Side-chain swaps in an antibody Fv designed against DinB

The starting design is an antibody Fv modelled against the bacterial damage-inducible protein DinB. It sits across a stretch of target strands and the short turn between them, and reaches onto a nearby loop and the edge of a helix. All structures and binding changes described here are predictions of a computational model rather than experimental observations.

Target sequence: MTISELFLPEFEQEVASTRRTLERVPDDRFDWRPHEKSMTMGALATHVANIPSWARVVIETDAFDVIGPDGKTVRAPEVASREELLKLFEQNVEAARRAIAAASDEELAKAWALRAGEQTLFTAPRFAVLRRMVFNHLIHHRAQLGVYLRLNGIPVPSVYGPSADEA

Starting design: VH: QVQLVQSGAEVKKPGASVKVSCKASGYTFTDLYVHWVRQAPGQGLEWMGWIRAENGVTNYAQKVQGRVTMTADTSTSTAYMDLRSLRSDDTAVYYCARLPSRGTPAVWGQGTTVTVSS VL: DIVMTQTPLSLSVTPGQPASISCKSSQSVLQFFDTKFLYWYLQKPGQPPQLLIYEASKRASGVPDRFSGSGSGTDFTLKISRVEAEDVGIYYCMQSDLTTRTFGQGTKVEIK

The predicted pose of the binder on its target:
């Protein structure tokens, strides 16, 4: 069993659960946050929708520099509605699916680096980066988004088992 | 073998400008981020900003934003720091440096003394 | 902007005795996994700064093992187990953010 054959079924399962969660984000609560130090619901949901885009970046490059052409850190996409959120998510998912499906075990074993200019922030085998930056990261922030939904009285989808709102 | 060699001392009046040069040798200049750090007499080190030599992209410390311009000339492997509207509290030794990444050794120029006095 | 505060600002140490320097940041120093972007420099009289410690706790090449760094979050420490005459100078901590760098105000170490 190749790493791609192991990852793809998991990816599709996590995408399905994430889609159900993103579909619950209300258009009129994008600016809401639980605390002044927390992300807004819109920012968190956009972040969740954007995480799959890293799969292609990790697989198809040797490194990513977080310093953009203006000398500042590269900014994440911003969206203003659930419709735009889901469009972003589906575009990112499609690109991620293709990249994961095409990746060989040999390429996934090679080192990939996150940099800030000359500074290497970390380096690891691509498969470990995919696990950390895509799979685990998506699950982590999706769980946070579920808490945001609960705090706003919005039904929380079942993920890995029932929620109070779904069997 | 890796060296950063700076231009000589400067004496300036308030309101003038100064341009300090930093010539790099012993490695590929276009891979270089050149940092500028200054030190006023009896004071600590103050980071001023960096320039990426390959493409001229810069990031300046807020305190000097608007008064500093950093440039690089890849044909001469030389970085420049131009500080305008000089004040007496700009009197300092100005260093160019390659700061460390993962334990790669830091490389510092010898320093350029800039004195601003009326 | 991140502010780096060193204490003490000055130390007078009997040769052979230990020394300890604190560096506190106004917000958590950048960290990716176990890697903390905090550095220590020594500036000897009349010289440019030289790197002592990188990634909070790792000694740069050629640095004696009497120097050690530790800490996390906002609190970092440089220790010298036995101060020697060649250790005289000003010690700086430096944080490395994604785009910026900030030095502490320095700690002067001298032999009494």
């Amino acid at each position: 069993m190749t790493i791609s054959e192991l990852f793809l079924p998991e990816f599709e399962q996590e995408v399905a659960s994430t889609r159900r969660t993103l579909e619950r984000v209300p258009d009129d609560r994008f600016d809401w946050r639980p605390h002044e130090k927390s992300m807004t619901m819109g920012a968190l949901a956009t972040h969740v929708a954007n995480i799959p885009s890293w799969a292609r970046v990790v697989i198809e490059t040797d490194a990513f520099d977080v310093i953009g052409p203006d000398g500042k850190t590269v900014r994440a996409p911003e969206v203003a509605s659930r419709e735009e959120l889901l469009k972003l998510f589906e575009q990112n998912v499609e690109a991620a699916r293709r990249a994961i499906a095409a990746a060989s075990d040999e390429e996934l074993a090679k080192a990939w680096a996150l940099r800030a200019g000359e500074q290497t922030l970390f380096t690891a085998p691509r498969f470990a980066v995919l696990r950390r930056m895509v799979f685990n990261h998506l699950i982590h922030h999706r769980a946070q988004l579920g808490v945001y939904l609960r705090l706003n009285g919005i039904p929380v989808p079942s993920v890995y088992g029932p929620s109070a709102d779904e069997a | 073998q890796v060296q950063l060699v700076q231009s000589g001392a400067e004496v300036k009046k308030p309101g003038a400008s100064v341009k300090v040069s930093c010539k790099a040798s012993g490695y590929t200049f276009t891979d270089l981020y050149v940092h500028w750090v200054r030190q006023a007499p009896g004071q600590g080190l103050e980071w001023m900003g960096w320039i990426r030599a390959e493409n001229g992209v810069t990031n300046y410390a807020q305190k000097v934003q608007g008064r500093v311009t950093m440039t690089a000339d890849t044909s001469t492997s030389t970085a420049y720091m131009d500080l305008r509207s000089l004040r007496s509290d700009d009197t300092a030794v100005y260093y160019c440096a390659r700061l460390p990444s993962r334990g790669t050794p830091a490389v510092w120029g010898q320093g350029t003394t800039v004195t601003v006095s009326s | 902007d991140i502010v780096m505060t060193q204490t003490p600002l000055s130390l007078s140490v009997t040769p052979g005795q230990p020394a300890s320097i604190s560096c506190k940041s106004s917000q958590s120093v950048l960290q990716f996994f176990d890697t903390k972007f905090l550095y220590w420099y020594l500036q000897k009289p009349g010289q440019p700064p030289q790197l002592l410690i990188y990634e909070a706790s790792k000694r740069a090449s050629g640095v004696p093992d009497r120097f050690s760094g530790s800490g996390s979050g906002t609190d970092f420490t440089l220790k010298i187990s036995r101060v020697e005459a060649e250790d005289v100078g000003i010690y700086y901590c430096m944080q490395s953010d994604l785009t910026t760098r900030t030095f502490g105000q320095g700690t002067k170490v001298e032999i009494k």

Binder residues carry the prefix H: for the heavy chain or L: for the light chain, and residues without a prefix belong to the target. Numbering is sequential along each chain and follows no antibody scheme.

At the turn, H:Tyr33 lies against Gly117 and Glu118, H:His35 hydrogen-bonds to Glu118, and H:Ser101 bonds to the backbone of that glutamate. Along the following strand, L:Tyr39 and L:Ser96 hydrogen-bond to Gln119, L:Phe37 covers Gln119 and Leu121, and H:Arg102 rests on Thr120. L:Phe32 meets a hydrophobic patch of Leu114, Leu121 and Phe122, while L:Phe33 spans Phe122 and the helix residue Arg132. On the loop side, H:Trp50 touches Ile67, H:Val57 touches Pro69, and H:Arg52 forms a salt bridge with Asp65. L:Leu98 links the two regions through Val66, Thr73 and Leu121. This design is the initial running best.

In trial 1, the binder carries H:Tyr33 to Lys and L:Phe33 to Val, and is predicted to bind far worse than the running best. The variant cannot be placed reliably on the target, so its contacts are unknown. The swaps remove aromatic rings from both the turn and the Phe122 and Arg132 surface, and a flexible lysine and a short valine probably cannot supply the same broad contact.

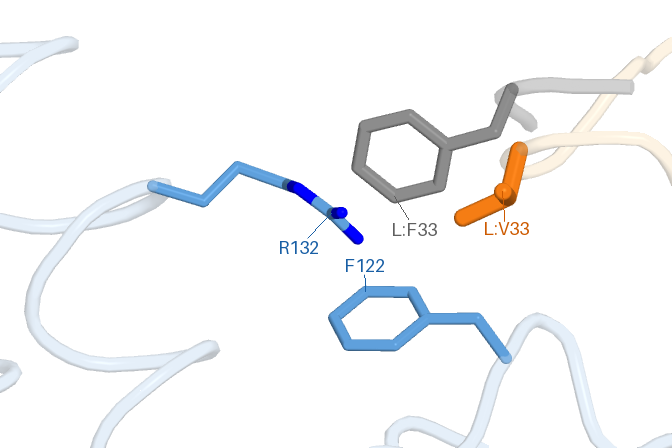
L:Phe33 to Val beside Phe122 and Arg132, with the variant overlaid on the earlier pose, the old side chain in gray, the new one in orange and target residues in blue. In every panel, a dashed line is a polar contact in that particular model; the text counts only contacts that most of the models share.

Trial 2 introduces H:His35 to Ala and H:Leu99 to Asn. Of the two designs, the running best is the better predicted binder by a wide margin. The histidine hydrogen-bonds to Glu118, which the leucine only grazes, and the variant has no dependable pose. Alanine cannot keep that bond, a plausible cost, although the polar asparagine may also contribute.

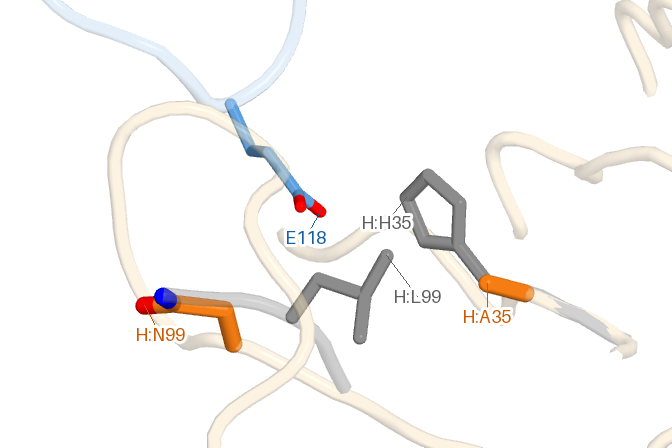
H:His35 to Ala and H:Leu99 to Asn near Glu118, overlaid on the earlier pose.

With H:Tyr33 to Lys and L:Phe37 to Leu included in trial 3, the binder is expected to fall far below the running best. Its position on the target is again uncertain. Besides losing the tyrosine at the turn, it trades the flat ring over Gln119 and Leu121 for a smaller, branched group that may cover the strand less well.

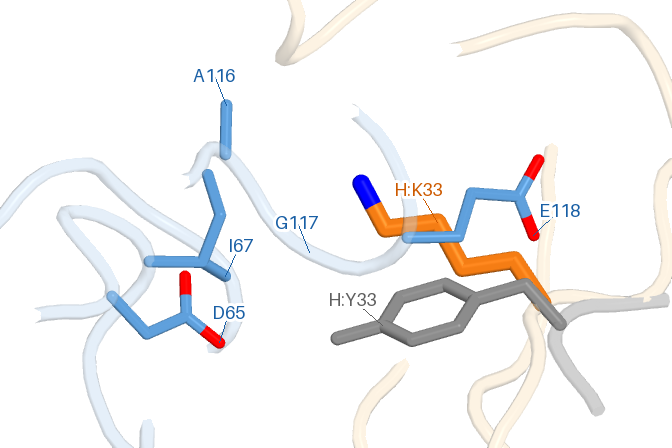
H:Tyr33 to Lys among Asp65, Ile67, Ala116, Gly117 and Glu118, overlaid on the earlier pose.

The trial 4 binder carries H:Tyr33 to Lys and H:Leu99 to Lys, and underperforms the running best in predicted binding. It adopts a different pose, in which H:Lys33 forms a salt bridge with Asp62 in place of the tyrosine's contact with Gly117 and Glu118. H:Lys99 finds no lasting partner. Although both original residues lie by the acidic Glu118, neither lysine pairs with it, suggesting that opposite charge alone is not enough at the turn.

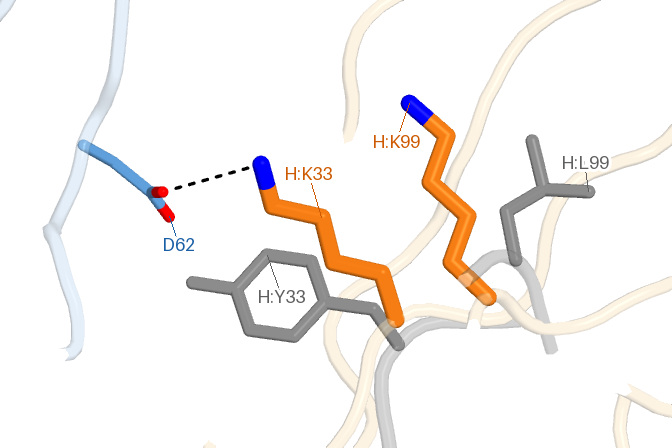
H:Tyr33 to Lys and H:Leu99 to Lys with Asp62, the earlier binder overlaid on the variant's pose.

Trial 5 combines H:Tyr33 to His with L:Ser96 to Asn. Between this variant and the running best, the prediction strongly favors the running best. No trustworthy pose emerges, even though histidine keeps a ring and asparagine can still hydrogen-bond. The smaller ring may cover the turn poorly, or the longer amide may not fit where serine meets Gln119.

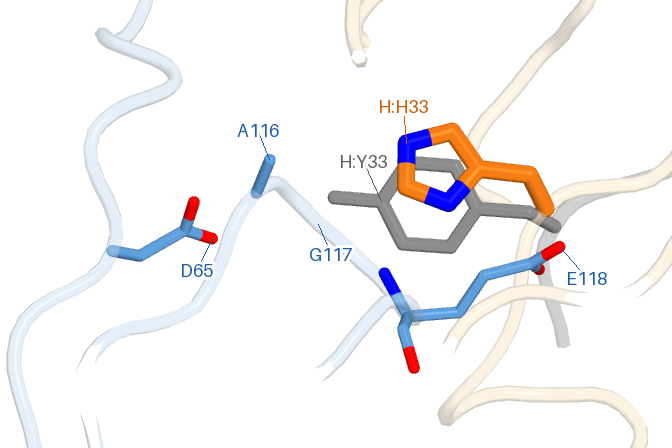
H:Tyr33 to His near Asp65, Ala116, Gly117 and Glu118, overlaid on the earlier pose.

When H:Leu32 to His and L:Phe33 to Trp are included in trial 6, the design is predicted to outbind the running best. Tryptophan keeps the contacts with Phe122 and Arg132 and extends to Ala124. Its larger ring system plausibly suits this surface, since an indole can lie against both nonpolar groups and the flat, charged end of an arginine. H:His32 brushes Glu118, whereas the leucine had no persistent contact, so either swap may contribute. Both are carried forward in the new running best.

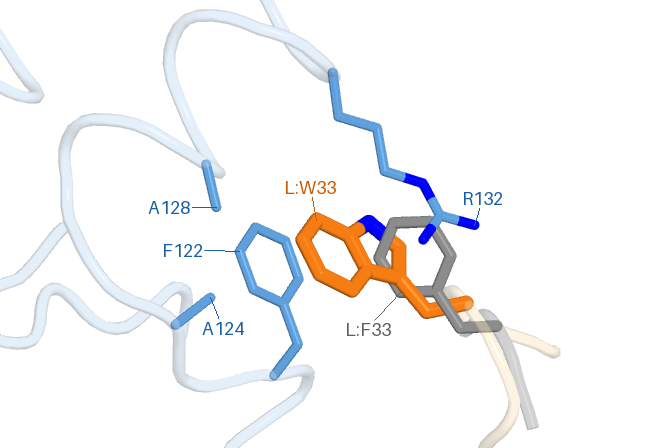
L:Phe33 to Trp with Phe122, Ala124, Ala128 and Arg132.

Trial 7 presents the binder with H:Tyr33 to Asn and L:Trp33 to Gln, and its computed binding is far poorer than that of the running best. Polar amides replace the rings on the turn and on Phe122, Ala124 and Arg132, and the variant has no well-defined placement. As in trial 1, the result suggests that one or both sites need a large aromatic surface.

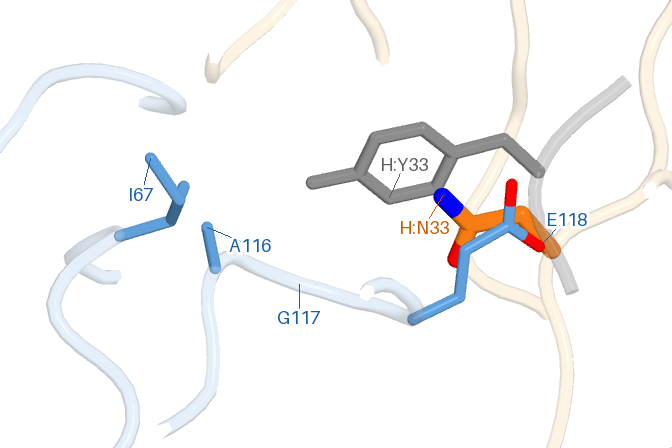
H:Tyr33 to Asn beside Ile67, Ala116, Gly117 and Glu118.

Trial 8 makes the swaps L:Tyr39 to Asn and L:Arg101 to Tyr. Of the two designs, the running best is predicted to bind much better. In it, L:Tyr39 now only skims Gln119, and L:Arg101 lightly touches Glu118 and Gln119. In the variant, L:Asn39 is out of steady contact and L:Tyr101 hydrogen-bonds to Gln119. Bonds also appear to the backbone of Gly68, Pro69 and Leu121, while packing against Pro69, Gly71 and Thr73 is lost. The added hydrogen bonds apparently do not make up for a looser fit on the loop.

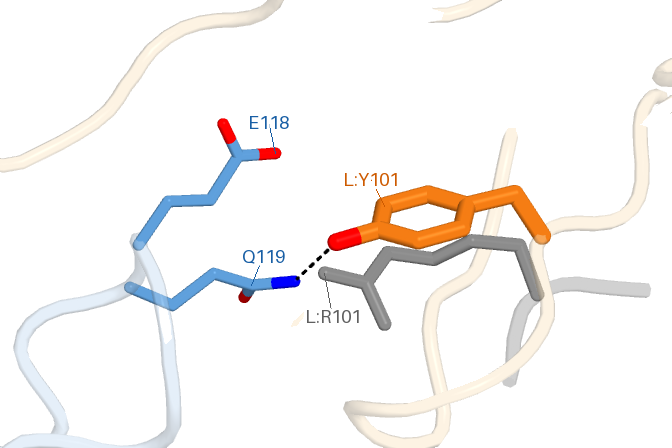
L:Arg101 to Tyr next to Glu118 and Gln119.

With H:Val57 to Tyr and L:Trp33 to Val in place for trial 9, the binder is expected to trail the running best badly. H:Tyr57 keeps Pro69 and adds Asp70, and H:Asn55 gains a bond to the Pro69 backbone. However, L:Val33 gives up Phe122 and Ala124 and scarcely reaches Arg132, and contacts with Gly71 and Thr73 disappear elsewhere. Uncovering the tryptophan's patch is a likely cost, though the two swaps are not tested separately.

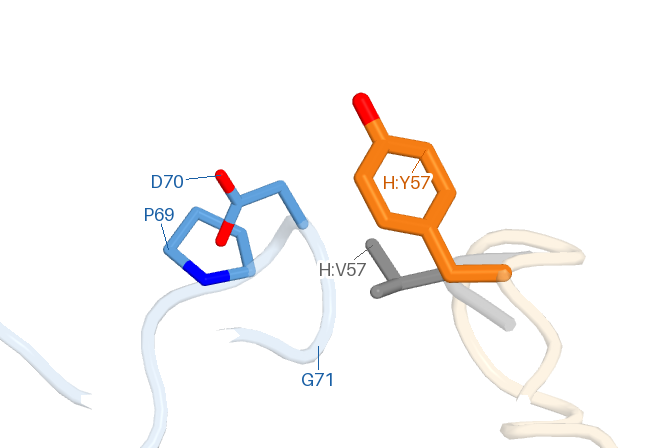
H:Val57 to Tyr alongside Pro69, Asp70 and Gly71.

In trial 10, the binder carries L:Phe32 to Asp and L:Trp33 to Asp, and greatly underperforms the running best in modelled binding. No reliable pose is found. The original rings cover Leu114, Leu121, Phe122 and Ala124, a nonpolar surface that would offer carboxylates little in return for shedding their water. The positive charge of nearby Arg132 does not appear to compensate.

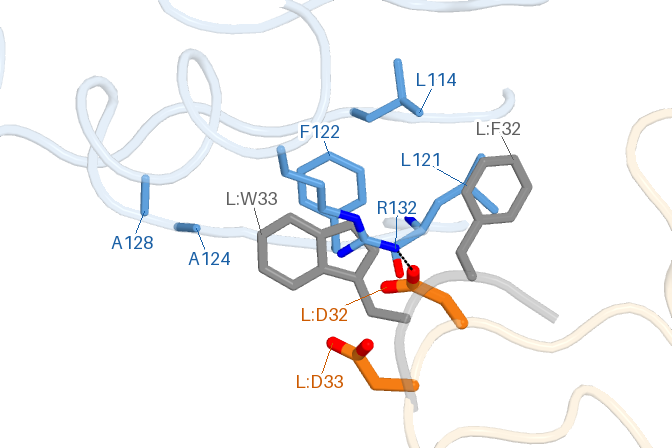
L:Phe32 to Asp and L:Trp33 to Asp with Leu114, Leu121, Phe122, Ala124, Ala128 and Arg132.

Trial 11 pairs H:Arg52 to Asn with H:Ser101 to Asp. Between the running best and this variant, the better predicted binder is the variant. The serine makes only glancing contact with Glu118 and Gln119 in the running best, whereas the aspartate settles against Gln119 and Thr120 and hydrogen-bonds to both the side chain and backbone of Thr120. A carboxylate is well suited to accept bonds from a hydroxyl and a backbone amide. H:Asn52 loses the Asp65 salt bridge without replacing it, so the new grip on the strand may outweigh that loss. Both swaps join the running best.

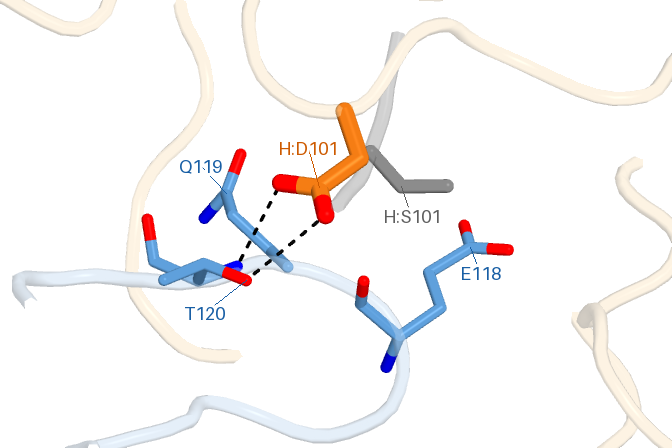
H:Ser101 to Asp beside Glu118, Gln119 and Thr120.

As long as it includes the trial 12 swaps, H:Tyr33 to Leu and L:Phe32 to Leu, the design is predicted to bind far less well than the running best. H:Leu33 retains the packing and the backbone hydrogen bond that the tyrosine now makes with Glu118, but loses Gly117. L:Leu32 holds Leu121 and loses Leu114 and Phe122. Both sites stay hydrophobic yet cover less of the target, which a new bond from H:Asn59 to the Gly71 backbone seems unable to offset.

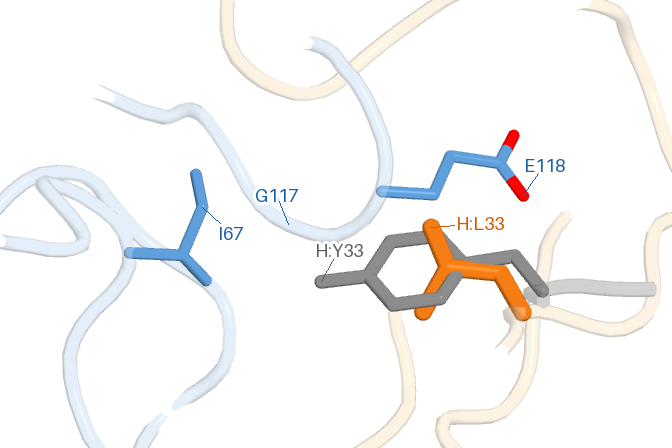
H:Tyr33 to Leu with Ile67, Gly117 and Glu118.

The trial 13 binder carries H:Asp101 to Thr, L:Phe32 to Leu and L:Ser96 to Tyr, and is predicted to underperform the running best. Threonine lies against Glu118 and abandons the bonds to Thr120, while leucine again reaches only Leu121. Tyrosine contacts Ala116 and Gln119 without the serine's hydrogen bond. Packing on Pro69 and Thr73 also goes, although H:Asn59 bonds to the Gly71 backbone. Any of these losses could account for the decline.

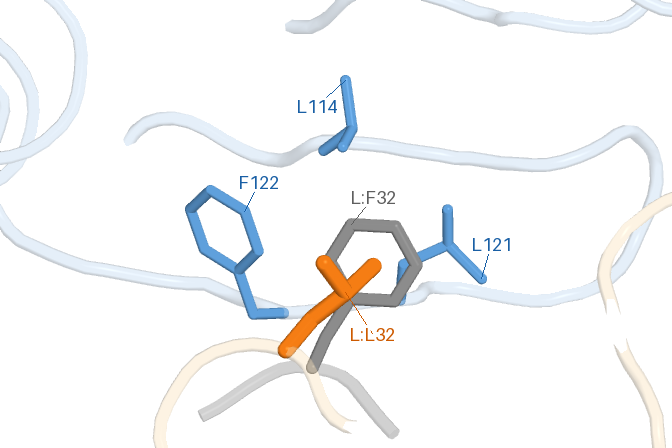
L:Phe32 to Leu near Leu114, Leu121 and Phe122.

Trial 14 brings together H:Leu99 to Phe, L:Phe32 to Ile and L:Lys58 to Asn. Of the two designs, the variant is predicted to bind better than the running best. L:Ile32 loses Leu114 but, unlike leucine, keeps both Leu121 and Phe122, which may be why it is tolerated. H:Phe99 just reaches Glu118, where the leucine no longer made steady contact, and neither L:Lys58 nor L:Asn58 engages the target. These contacts do not explain the gain. All three swaps are carried forward.

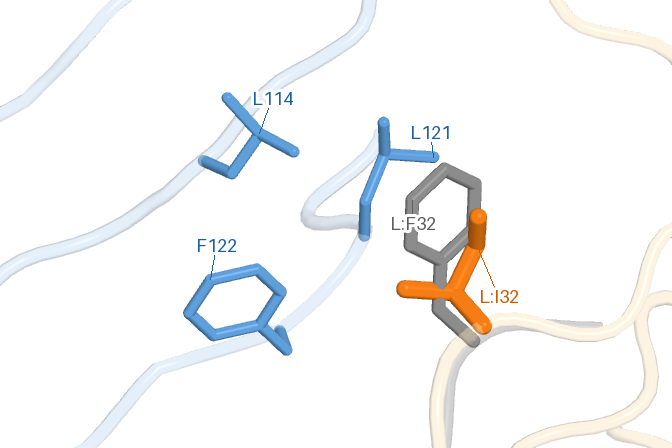
L:Phe32 to Ile near Leu114, Leu121 and Phe122.

With H:Asp101 to Thr and L:Ser96 to Leu included in trial 15, the binder is expected to fall short of the running best. Threonine again exchanges the Thr120 bonds for contact with Glu118. Leucine touches Gln119 but cannot hydrogen-bond through its side chain, and L:Phe37 loses its contact with that glutamine. New bonds from H:Asn59 to the Gly71 backbone and from the H:Pro100 backbone to Gln119 seem an inadequate substitute.

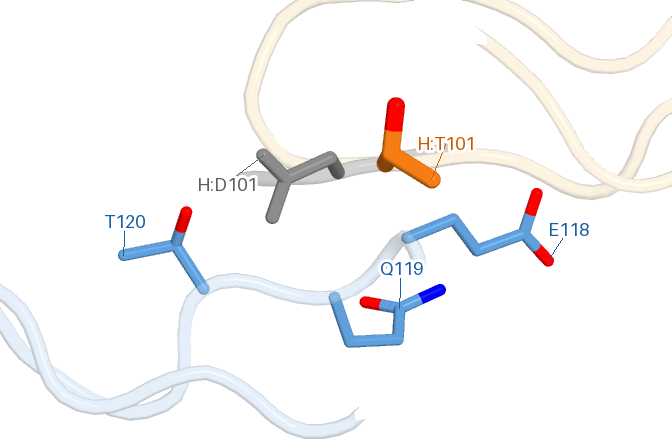
H:Asp101 to Thr beside Glu118, Gln119 and Thr120.

In trial 16, the binder carries H:Arg102 to Ala, L:Thr35 to Ala and L:Ser96 to Thr, and its predicted binding is far below that of the running best. H:Ala102 no longer reaches Thr120, L:Thr96 loses Gln119 despite keeping a hydroxyl, and L:Ala35 grazes Leu121 as before. Contacts with Pro69, Thr73 and Phe122 are lost elsewhere. L:Tyr39 and L:Leu98 pick up Gln119 and L:Arg101 forms a salt bridge with Glu118, but these gains apparently count for less than the scattered losses.

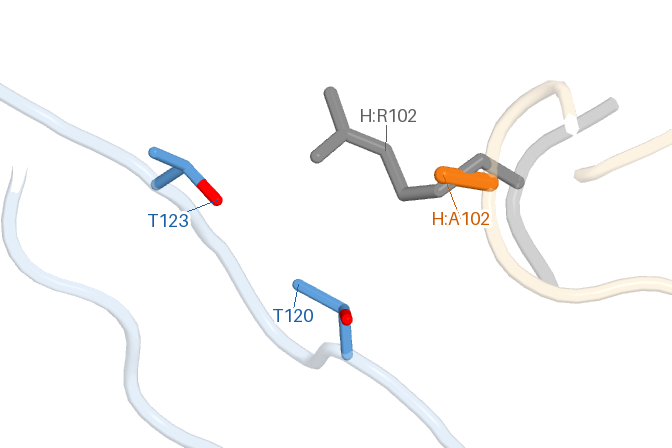
H:Arg102 to Ala with Thr120 and Thr123.

Trial 17 combines H:Val57 to Ile, L:Trp33 to Val and L:Ser96 to His. Between this variant and the running best, the running best is by far the stronger predicted binder. Isoleucine preserves the Pro69 contact, but valine leaves the tryptophan's whole patch, and histidine rests on Gln119 without the hydrogen bond. L:Ile32 also loses Phe122, L:Phe37 loses Leu121, and H:Tyr33 loses its backbone bond to Glu118. Weaker hydrophobic cover probably outweighs the new contacts around Glu118 and Gln119, including a salt bridge from L:Arg101.

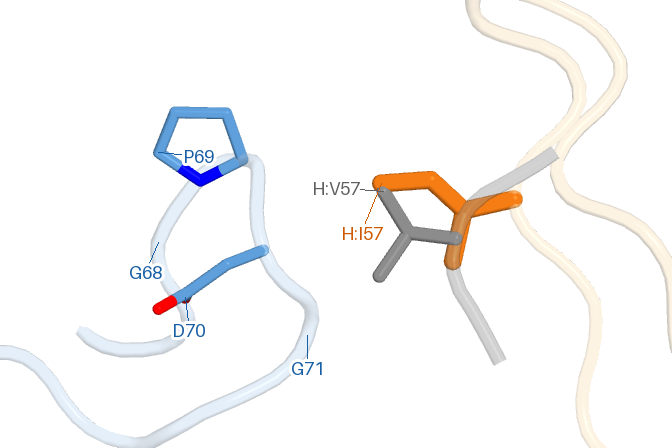
H:Val57 to Ile alongside Gly68, Pro69, Asp70 and Gly71.

The best design overall is the one from trial 14. It carries H:Leu32 to His, H:Arg52 to Asn, H:Leu99 to Phe, H:Ser101 to Asp, L:Phe32 to Ile, L:Phe33 to Trp and L:Lys58 to Asn. It is predicted to bind far better than the starting design, and its interface is modelled with confidence.

Final design: VH: QVQLVQSGAEVKKPGASVKVSCKASGYTFTDHYVHWVRQAPGQGLEWMGWINAENGVTNYAQKVQGRVTMTADTSTSTAYMDLRSLRSDDTAVYYCARFPDRGTPAVWGQGTTVTVSS VL: DIVMTQTPLSLSVTPGQPASISCKSSQSVLQIWDTKFLYWYLQKPGQPPQLLIYEASNRASGVPDRFSGSGSGTDFTLKISRVEAEDVGIYYCMQSDLTTRTFGQGTKVEIK

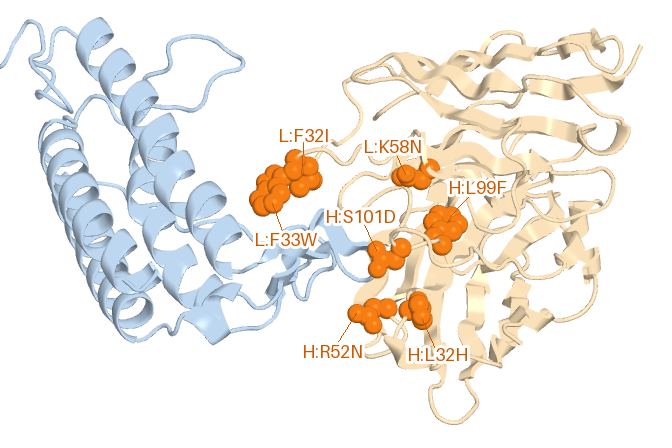
The whole final complex, with the target in pale blue, the binder in pale orange and side chains that differ from the start as orange spheres.

Because every trial changes several residues, preferences at single positions remain inferences. The predictions favor broad hydrophobic cover of the target strand: a large aromatic such as L:Trp33 over Phe122, Ala124 and Arg132, a nonpolar residue such as L:Ile32 that reaches both Leu121 and Phe122, and L:Phe37 over Gln119 and Leu121. At the turn they favor H:Tyr33 against Gly117 and Glu118, with H:His35 as a hydrogen-bond partner. Short polar side chains suit the residues in between, with L:Ser96 bonding to Gln119 and H:Asp101 to Thr120, which H:Arg102 also covers. H:Trp50, H:Val57, L:Leu98 and L:Thr99 supply packing on the loop, while the Asp65 salt bridge appears dispensable. The predictions disfavor designs that replace H:Tyr33, put small or charged residues on the Phe122 patch, enlarge L:Ser96, or give up close packing in exchange for extra polar contacts elsewhere.